A nanobody against a YqeY-like protein

The surface our binder covers is almost entirely helical. It mixes hydrophobic side chains with acidic and basic ones, and takes in a little of one loop. It belongs to a YqeY-like protein, possibly just one domain, and the binder is a nanobody. All structures and changes in binding here come from computation, with nothing measured at the bench.

The target sequence: MIYMNLKEQLMADFKQALKDRDETAKNTISLARAAVKQYEVDHREELDDAGIQTLLQKQVKMRNDALSDFEKAGRQDLIDAYKSEIAILKKYLPEQLSTEKIAEIVRETAASMGIEGGKENMGKLMGAVMGKTKGLADGNEVRKQVMAFLG

The starting nanobody: QVQLQESGGGLVQAGGSLRLSCATSTHISNIYLLAWFRQAPGKEREFVAVLRMSTGRTDYANSVKNRFTISRDNAKNTVYLQMNSLKPEDTAVYYCAAILPEALIRLTGKPYNWGQGTQVTVSS

Predicted starting complex, target first:
Amino acid sequence: MIYMNLKEQLMADFKQALKDRDETAKNTISLARAAVKQYEVDHREELDDAGIQTLLQKQVKMRNDALSDFEKAGRQDLIDAYKSEIAILKKYLPEQLSTEKIAEIVRETAASMGIEGGKENMGKLMGAVMGKTKGLADGNEVRKQVMAFLG
Amino acid sequence: QVQLQESGGGLVQAGGSLRLSCATSTHISNIYLLAWFRQAPGKEREFVAVLRMSTGRTDYANSVKNRFTISRDNAKNTVYLQMNSLKPEDTAVYYCAAILPEALIRLTGKPYNWGQGTQVTVSS
């Protein structure tokens, strides 16, 4: 059995994307690898898999933040293109929580805090749920589910 | 920091044409994508057109499709917005905005670098 760490997987997948002429994967993986390298230079350290995953989550976050401008403009096709890049990056991340699972965590967390609803509880509930979903969910989706719960 | 400078705005009669320019302080091939947005008084900023540098793909808001064309001149480090068949509702300040690879590499918050804007006024 051959084991590769994430840095090696990123390089192998980059080479495969070049071979396949997959421009989206090539560019996405290239930017991810550049972010890892820049971090290691700036901090004079080598990242392990967990550190690489943290940077990849930030890469996902940056794309999600950019999507908000296109959502306001109603550009679903640009949103779909960015979702393809996000899907490529998520290959290297732990399985993300489904919308249904996030909603379940919101309900369970609210119950443990005695919160039944009300917008005044947004800060408390959001903070607690973000802590429980760290690394496993998009902050925008968590916010949507918290807002839906509080009414 | 990369500087974006819009030019080419002005006053034009309905049905006329203008070409806006967005000059960049970096080689245009170093830009991930460049978009034009506009903002009319009292309205939110809205998307107009976008060019993805690596693929050359262009996309347009429905309100300007077939009237506006985004293009580039690599030698001049400039992206253009050719605006034809202008209407009074096209009156706005037009901004260019760019996403640079550095935003995705350094992960520094908002992805866009914005220009200062250029006024376009279309008289009836």

Numbering runs sequentially along each chain rather than following an antibody scheme. Replacements are always in the nanobody, and each candidate is built from, and compared with, the best design so far.

We begin in CDR3 with I99->L/G109->H. I99 grazes the target's Y82, and G109 its M62. The pair is predicted to impair binding and is dropped. The model cannot place this candidate reliably, so contacts offer no explanation.

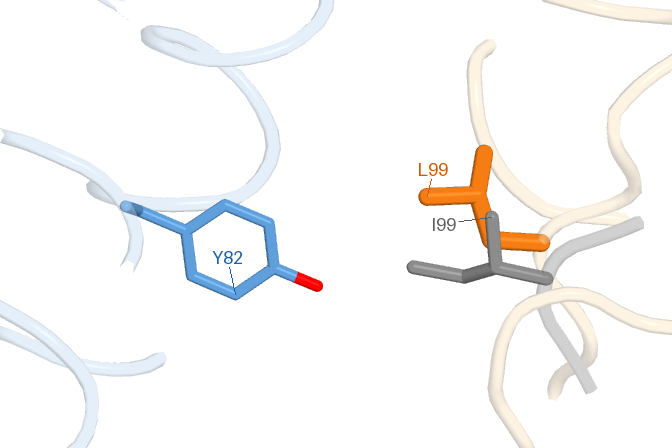
I99->L beside the target's Y82, with the old side chain gray, the new one orange and target residues blue. Here and below, any dashes link polar atoms that lie close in one sampled model; the discussion ignores those that don't recur across predictions.

Next comes D59->V/R106->V. D59, in CDR2, forms a salt bridge to the target's R75 and lies near its like-charged D77. R106, in CDR3, leans on the target's Q38 and pairs with its D42. Binding is predicted to diminish, and the complex becomes uncertain. Valine can form neither salt bridge, which may be the cost.

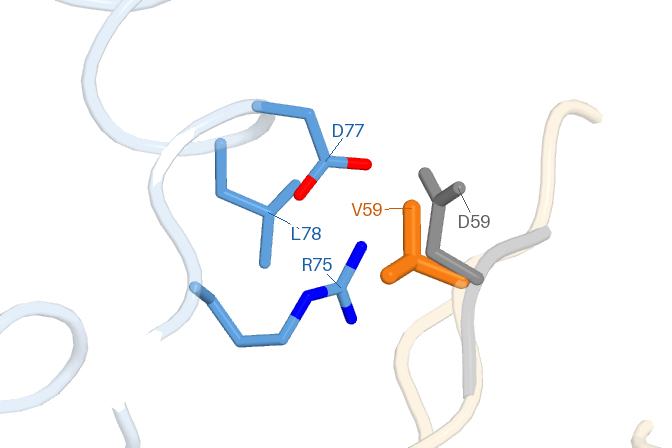
D59->V, overlaid on the earlier pose, with the target's R75, D77 and L78.

L107->G changes a CDR3 leucine that rests against the target's L55, K58 and Q59. This is predicted to be damaging. No dependable pose emerges, but glycine presumably gives up that packing and may loosen the loop.

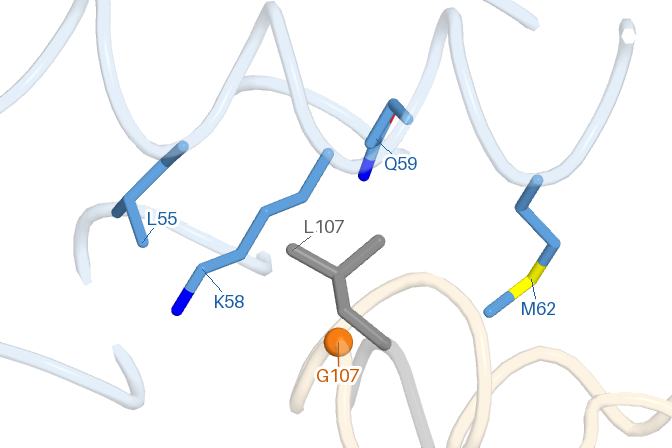
L107->G with the target's L55, K58, Q59 and M62.

Also in CDR3, P101->L replaces a proline that only brushes the target's L31. It is predicted to boost binding. The leucine now sits firmly against L31, probably because its longer side chain buries more hydrophobic surface. We carry it forward in the best design so far.

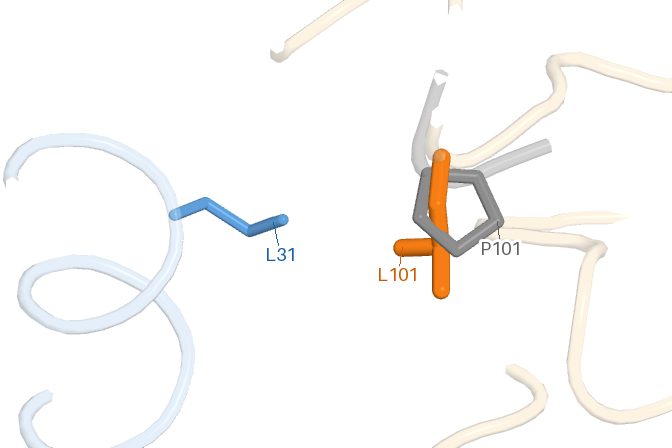
P101->L beside the target's L31.

Now take D59->E/L107->Q. In the updated complex, D59 just skims the target's L78, while L107 still meets its L55, K58 and Q59. The combination is predicted to impair binding. E59 reaches the target's L78, and Q107 contacts its K58 and M62 and hydrogen-bonds to its L55 backbone. That bond may be a poor trade for leucine's hydrophobic packing, though either replacement could be responsible.

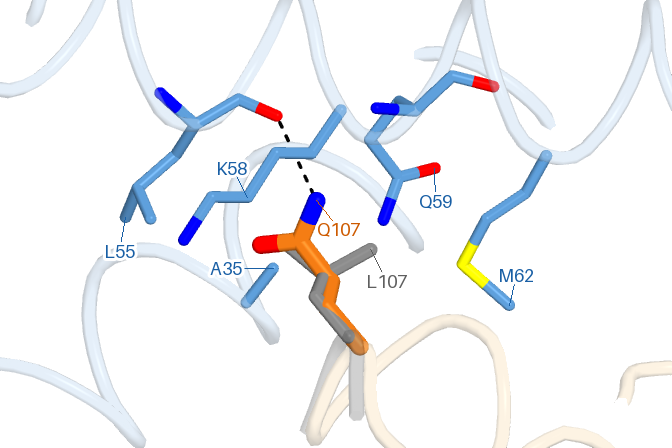
L107->Q with the target's A35, L55, K58, Q59 and M62.

D59->S/L107->V puts smaller residues at the same two sites, facing the target's L78 and its L55, K58 and Q59. Binding is predicted to diminish sharply. S59 touches the target's L78 and hydrogen-bonds to its backbone. V107 meets the target's K58 and M62 but misses L55 and Q59, so its shorter reach is a plausible contributor.

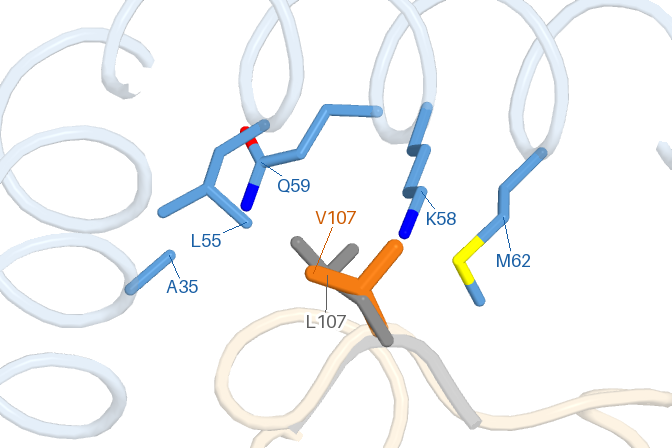
L107->V with the target's L55, K58, Q59 and M62.

Consider R52->L/I105->S. R52, in CDR2, lies against the target's Y82 and forms a salt bridge with its E85. I105, in CDR3, nestles among the target's L31, A34 and Q38. This candidate is predicted to be very damaging, and its placement is unclear. It removes both a charge partner and a hydrophobic side chain, and either loss could matter.

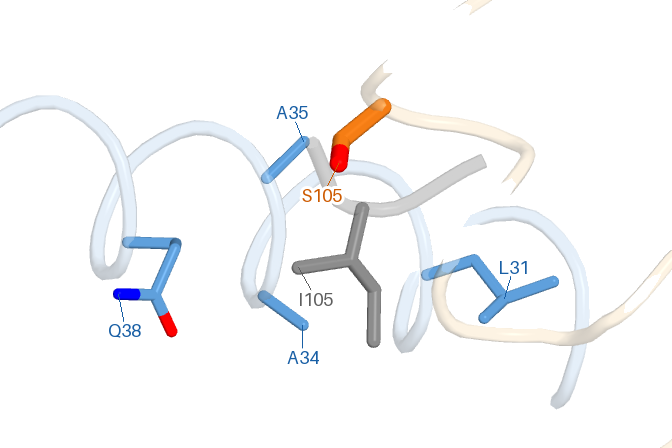
I105->S, overlaid on the earlier pose, with the target's L31, A34, A35 and Q38.

In A35->K/S54->G, the nanobody's CDR1 alanine has no lasting contact with the target, and its CDR2 serine only grazes the target's N27. Together the replacements are predicted to impair binding severely. With no trustworthy pose, contacts cannot say why, though a long, charged lysine may be hard to fit where alanine was.

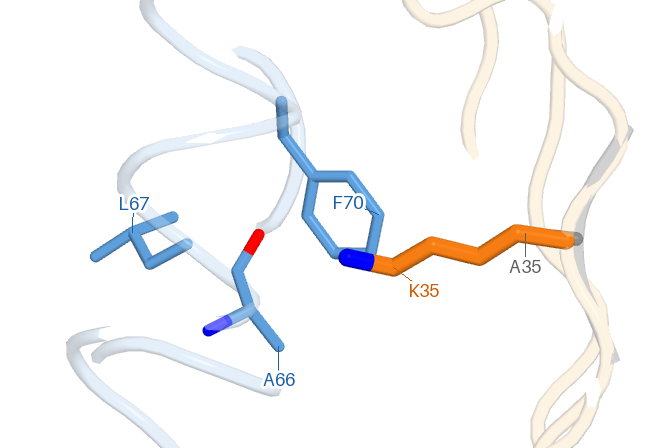
The nanobody's A35->K, overlaid on the earlier pose, with the target's A66, L67 and F70.

A35->S/L107->F changes that same alanine, along with the leucine facing the target's L55, K58 and Q59. The result is predicted to diminish binding greatly. S35 still finds no regular partner, while F107 keeps leucine's neighbors and adds the target's A35 and M62. The contacts do not explain the decline, a reminder that touching more need not mean fitting better.

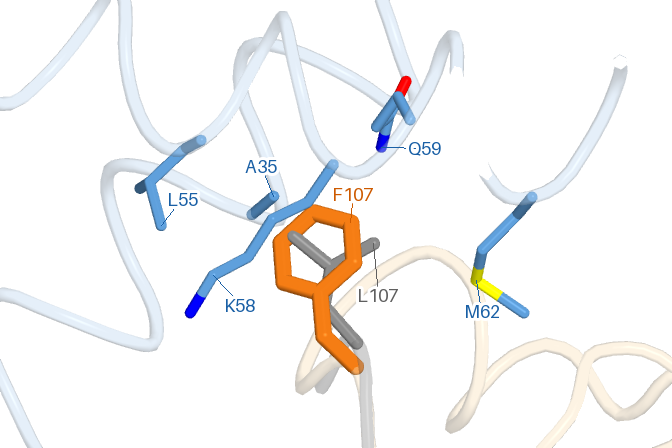
L107->F with the target's A35, L55, K58, Q59 and M62.

With R57->K/L107->A, we change a CDR2 arginine that skims the target's A81, and again the leucine against its L55, K58 and Q59. This is predicted to be highly damaging. K57 makes no sustained contact, and A107 retains only the target's K58. Lost packing at 107 is a likely factor, although the lysine may share the blame.

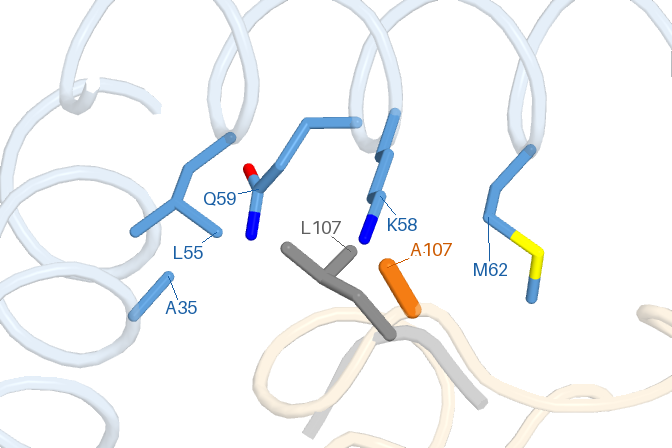
L107->A with the target's L55, K58, Q59 and M62.

D59->F, on its own, replaces the aspartate that lightly touches the target's L78. It is predicted to impair binding badly. The model settles on no clear arrangement, so the cause is unresolved, but a nearby leucine evidently does not guarantee a home for a hydrophobic ring.

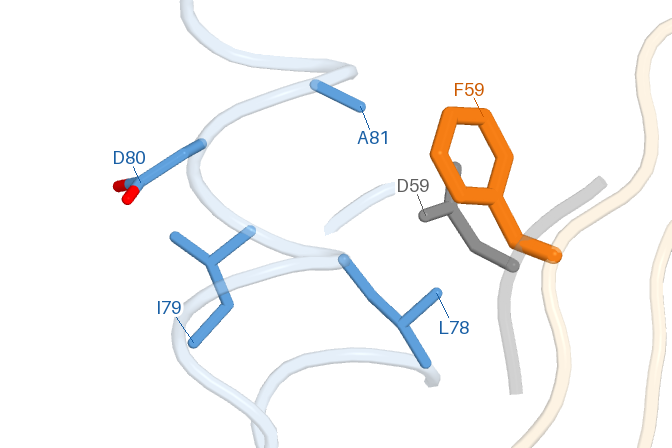
D59->F with the target's L78, I79, D80 and A81.

We turn to Y32->H/T55->F. Y32, in CDR1, contacts the target's L31, Y82 and E85 and hydrogen-bonds to its R63 and E85. T55, in CDR2, brushes the target's N27. Binding is predicted to diminish. F55 gains the target's E23, but H32 loses the hydrogen bonds and hardly reaches its former neighbors. Histidine may simply be too short to stand in for tyrosine.

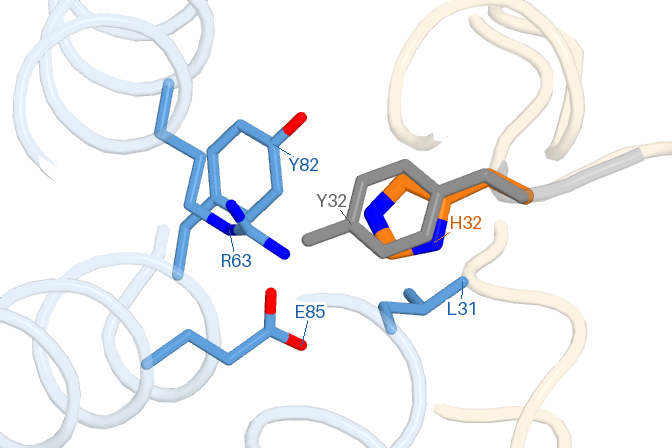
Y32->H with the target's L31, R63, Y82 and E85.

L107->K alone alters the leucine lying against the target's L55, K58 and Q59. The replacement is predicted to be severely damaging. The pose is uncertain, but a positive charge would plausibly be unwelcome between the target's hydrophobic L55 and positive K58.

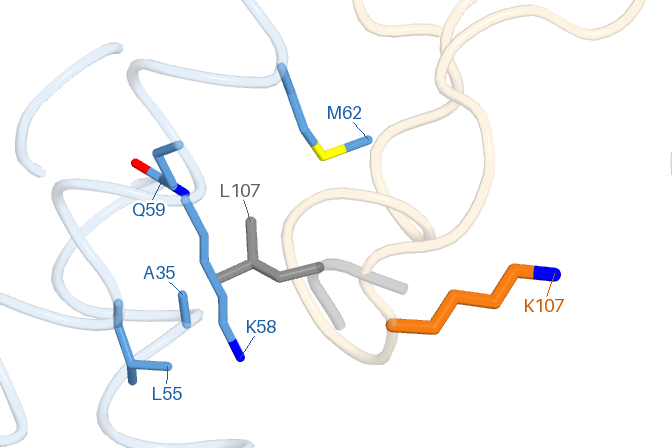
L107->K, overlaid on the earlier pose, with the target's L55, K58, Q59 and M62.

A103->V/L104->R changes two CDR3 neighbors. A103 grazes the target's M62, while L104 presses against it and makes a backbone hydrogen bond to the target's Q59. The pair is predicted to diminish binding steeply, with no reliable complex to inspect. Arginine may sit poorly near the target's M62 and R63, or valine may crowd the loop.

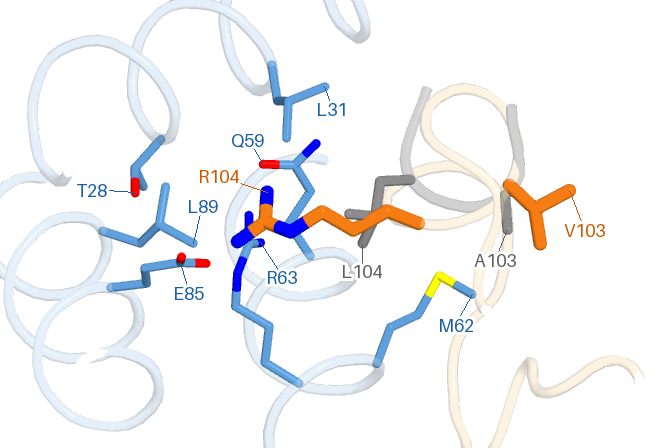
A103->V/L104->R, overlaid on the earlier pose, with the target's L31, Q59, M62 and R63.

Back in CDR2, T55->Y/D59->Y replaces two residues in light contact with the target's N27 and L78, respectively. This candidate is predicted to improve binding and becomes the best design so far. Y55 spreads across the target's E23, T24 and N27, Y59 covers its D77 and L78, and the nanobody's L107 picks up the target's M62. Tyrosine's broad ring and polar hydroxyl may suit these partly polar patches. The hydroxyl could explain the contrast with phenylalanine at 59, but neither tyrosine is tested alone.

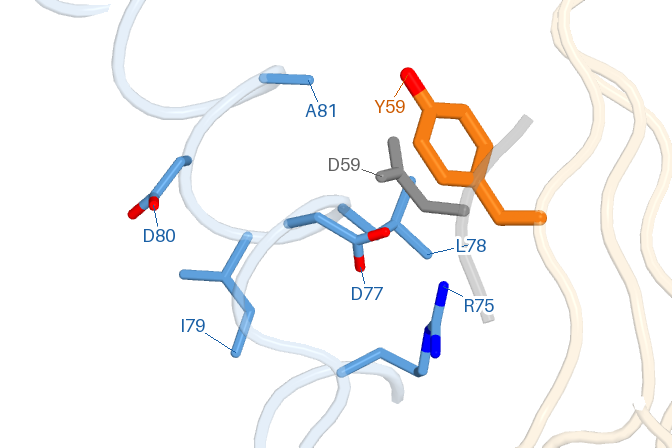
D59->Y with the target's R75, D77, L78 and A81.

Then comes S54->Q/L104->F. S54 skims the target's E23 and N27, and L104 has its contact with M62 and backbone bond to Q59 on the target. The pair is predicted to be advantageous, and we keep it. Q54 settles against the target's N27. F104 preserves the backbone bond and fits against the target's L31, Q59, M62 and R63, although L107 gives up its contact with M62. Fuller packing probably helps, but we cannot divide the credit between the replacements.

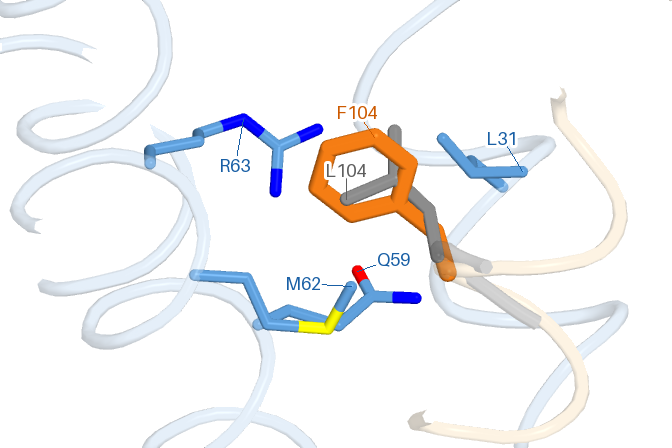
L104->F with the target's L31, Q59, M62 and R63.

That candidate is the best overall, carrying S54->Q/T55->Y/D59->Y/P101->L/L104->F. It is predicted to improve binding greatly over the start, though confidence in the modelled interface is only moderate.

The final nanobody: QVQLQESGGGLVQAGGSLRLSCATSTHISNIYLLAWFRQAPGKEREFVAVLRMQYGRTYYANSVKNRFTISRDNAKNTVYLQMNSLKPEDTAVYYCAAILLEAFIRLTGKPYNWGQGTQVTVSS

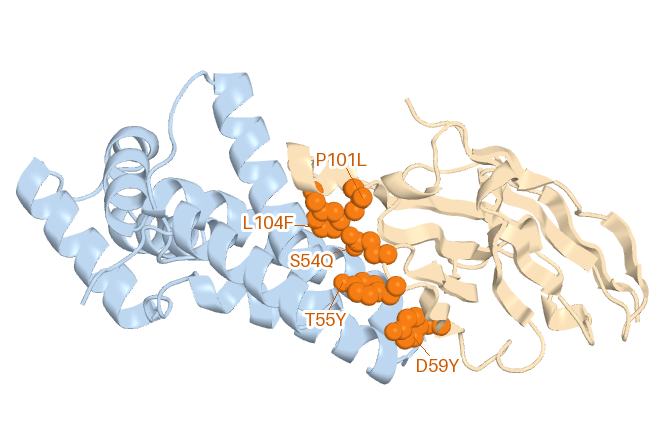
The final complex, with the target pale blue, the nanobody pale orange and side chains that differ from the start as orange spheres.

So what does this target want? The predictions favor hydrophobic CDR3 side chains, with L101, F104 and I105 gathered around the target's L31, and leucine at 107 against its L55 and K58. In CDR2, they favor Q54 and Y55 near the target's N27, and Y59 over its D77 and L78. They also support keeping the nanobody's Y32 and R52 directed at the target's E85, and R106 paired with its D42. Of these preferences, only the leucines at 101 and 107 rest on single replacements.

The predictions argue against glycine or lysine at nanobody position 107, and against phenylalanine at 59. With less certainty, since these come in pairs, they discourage other departures from leucine at 107, shortening Y32 or I105, and putting a positive charge at nanobody position 35 or 104.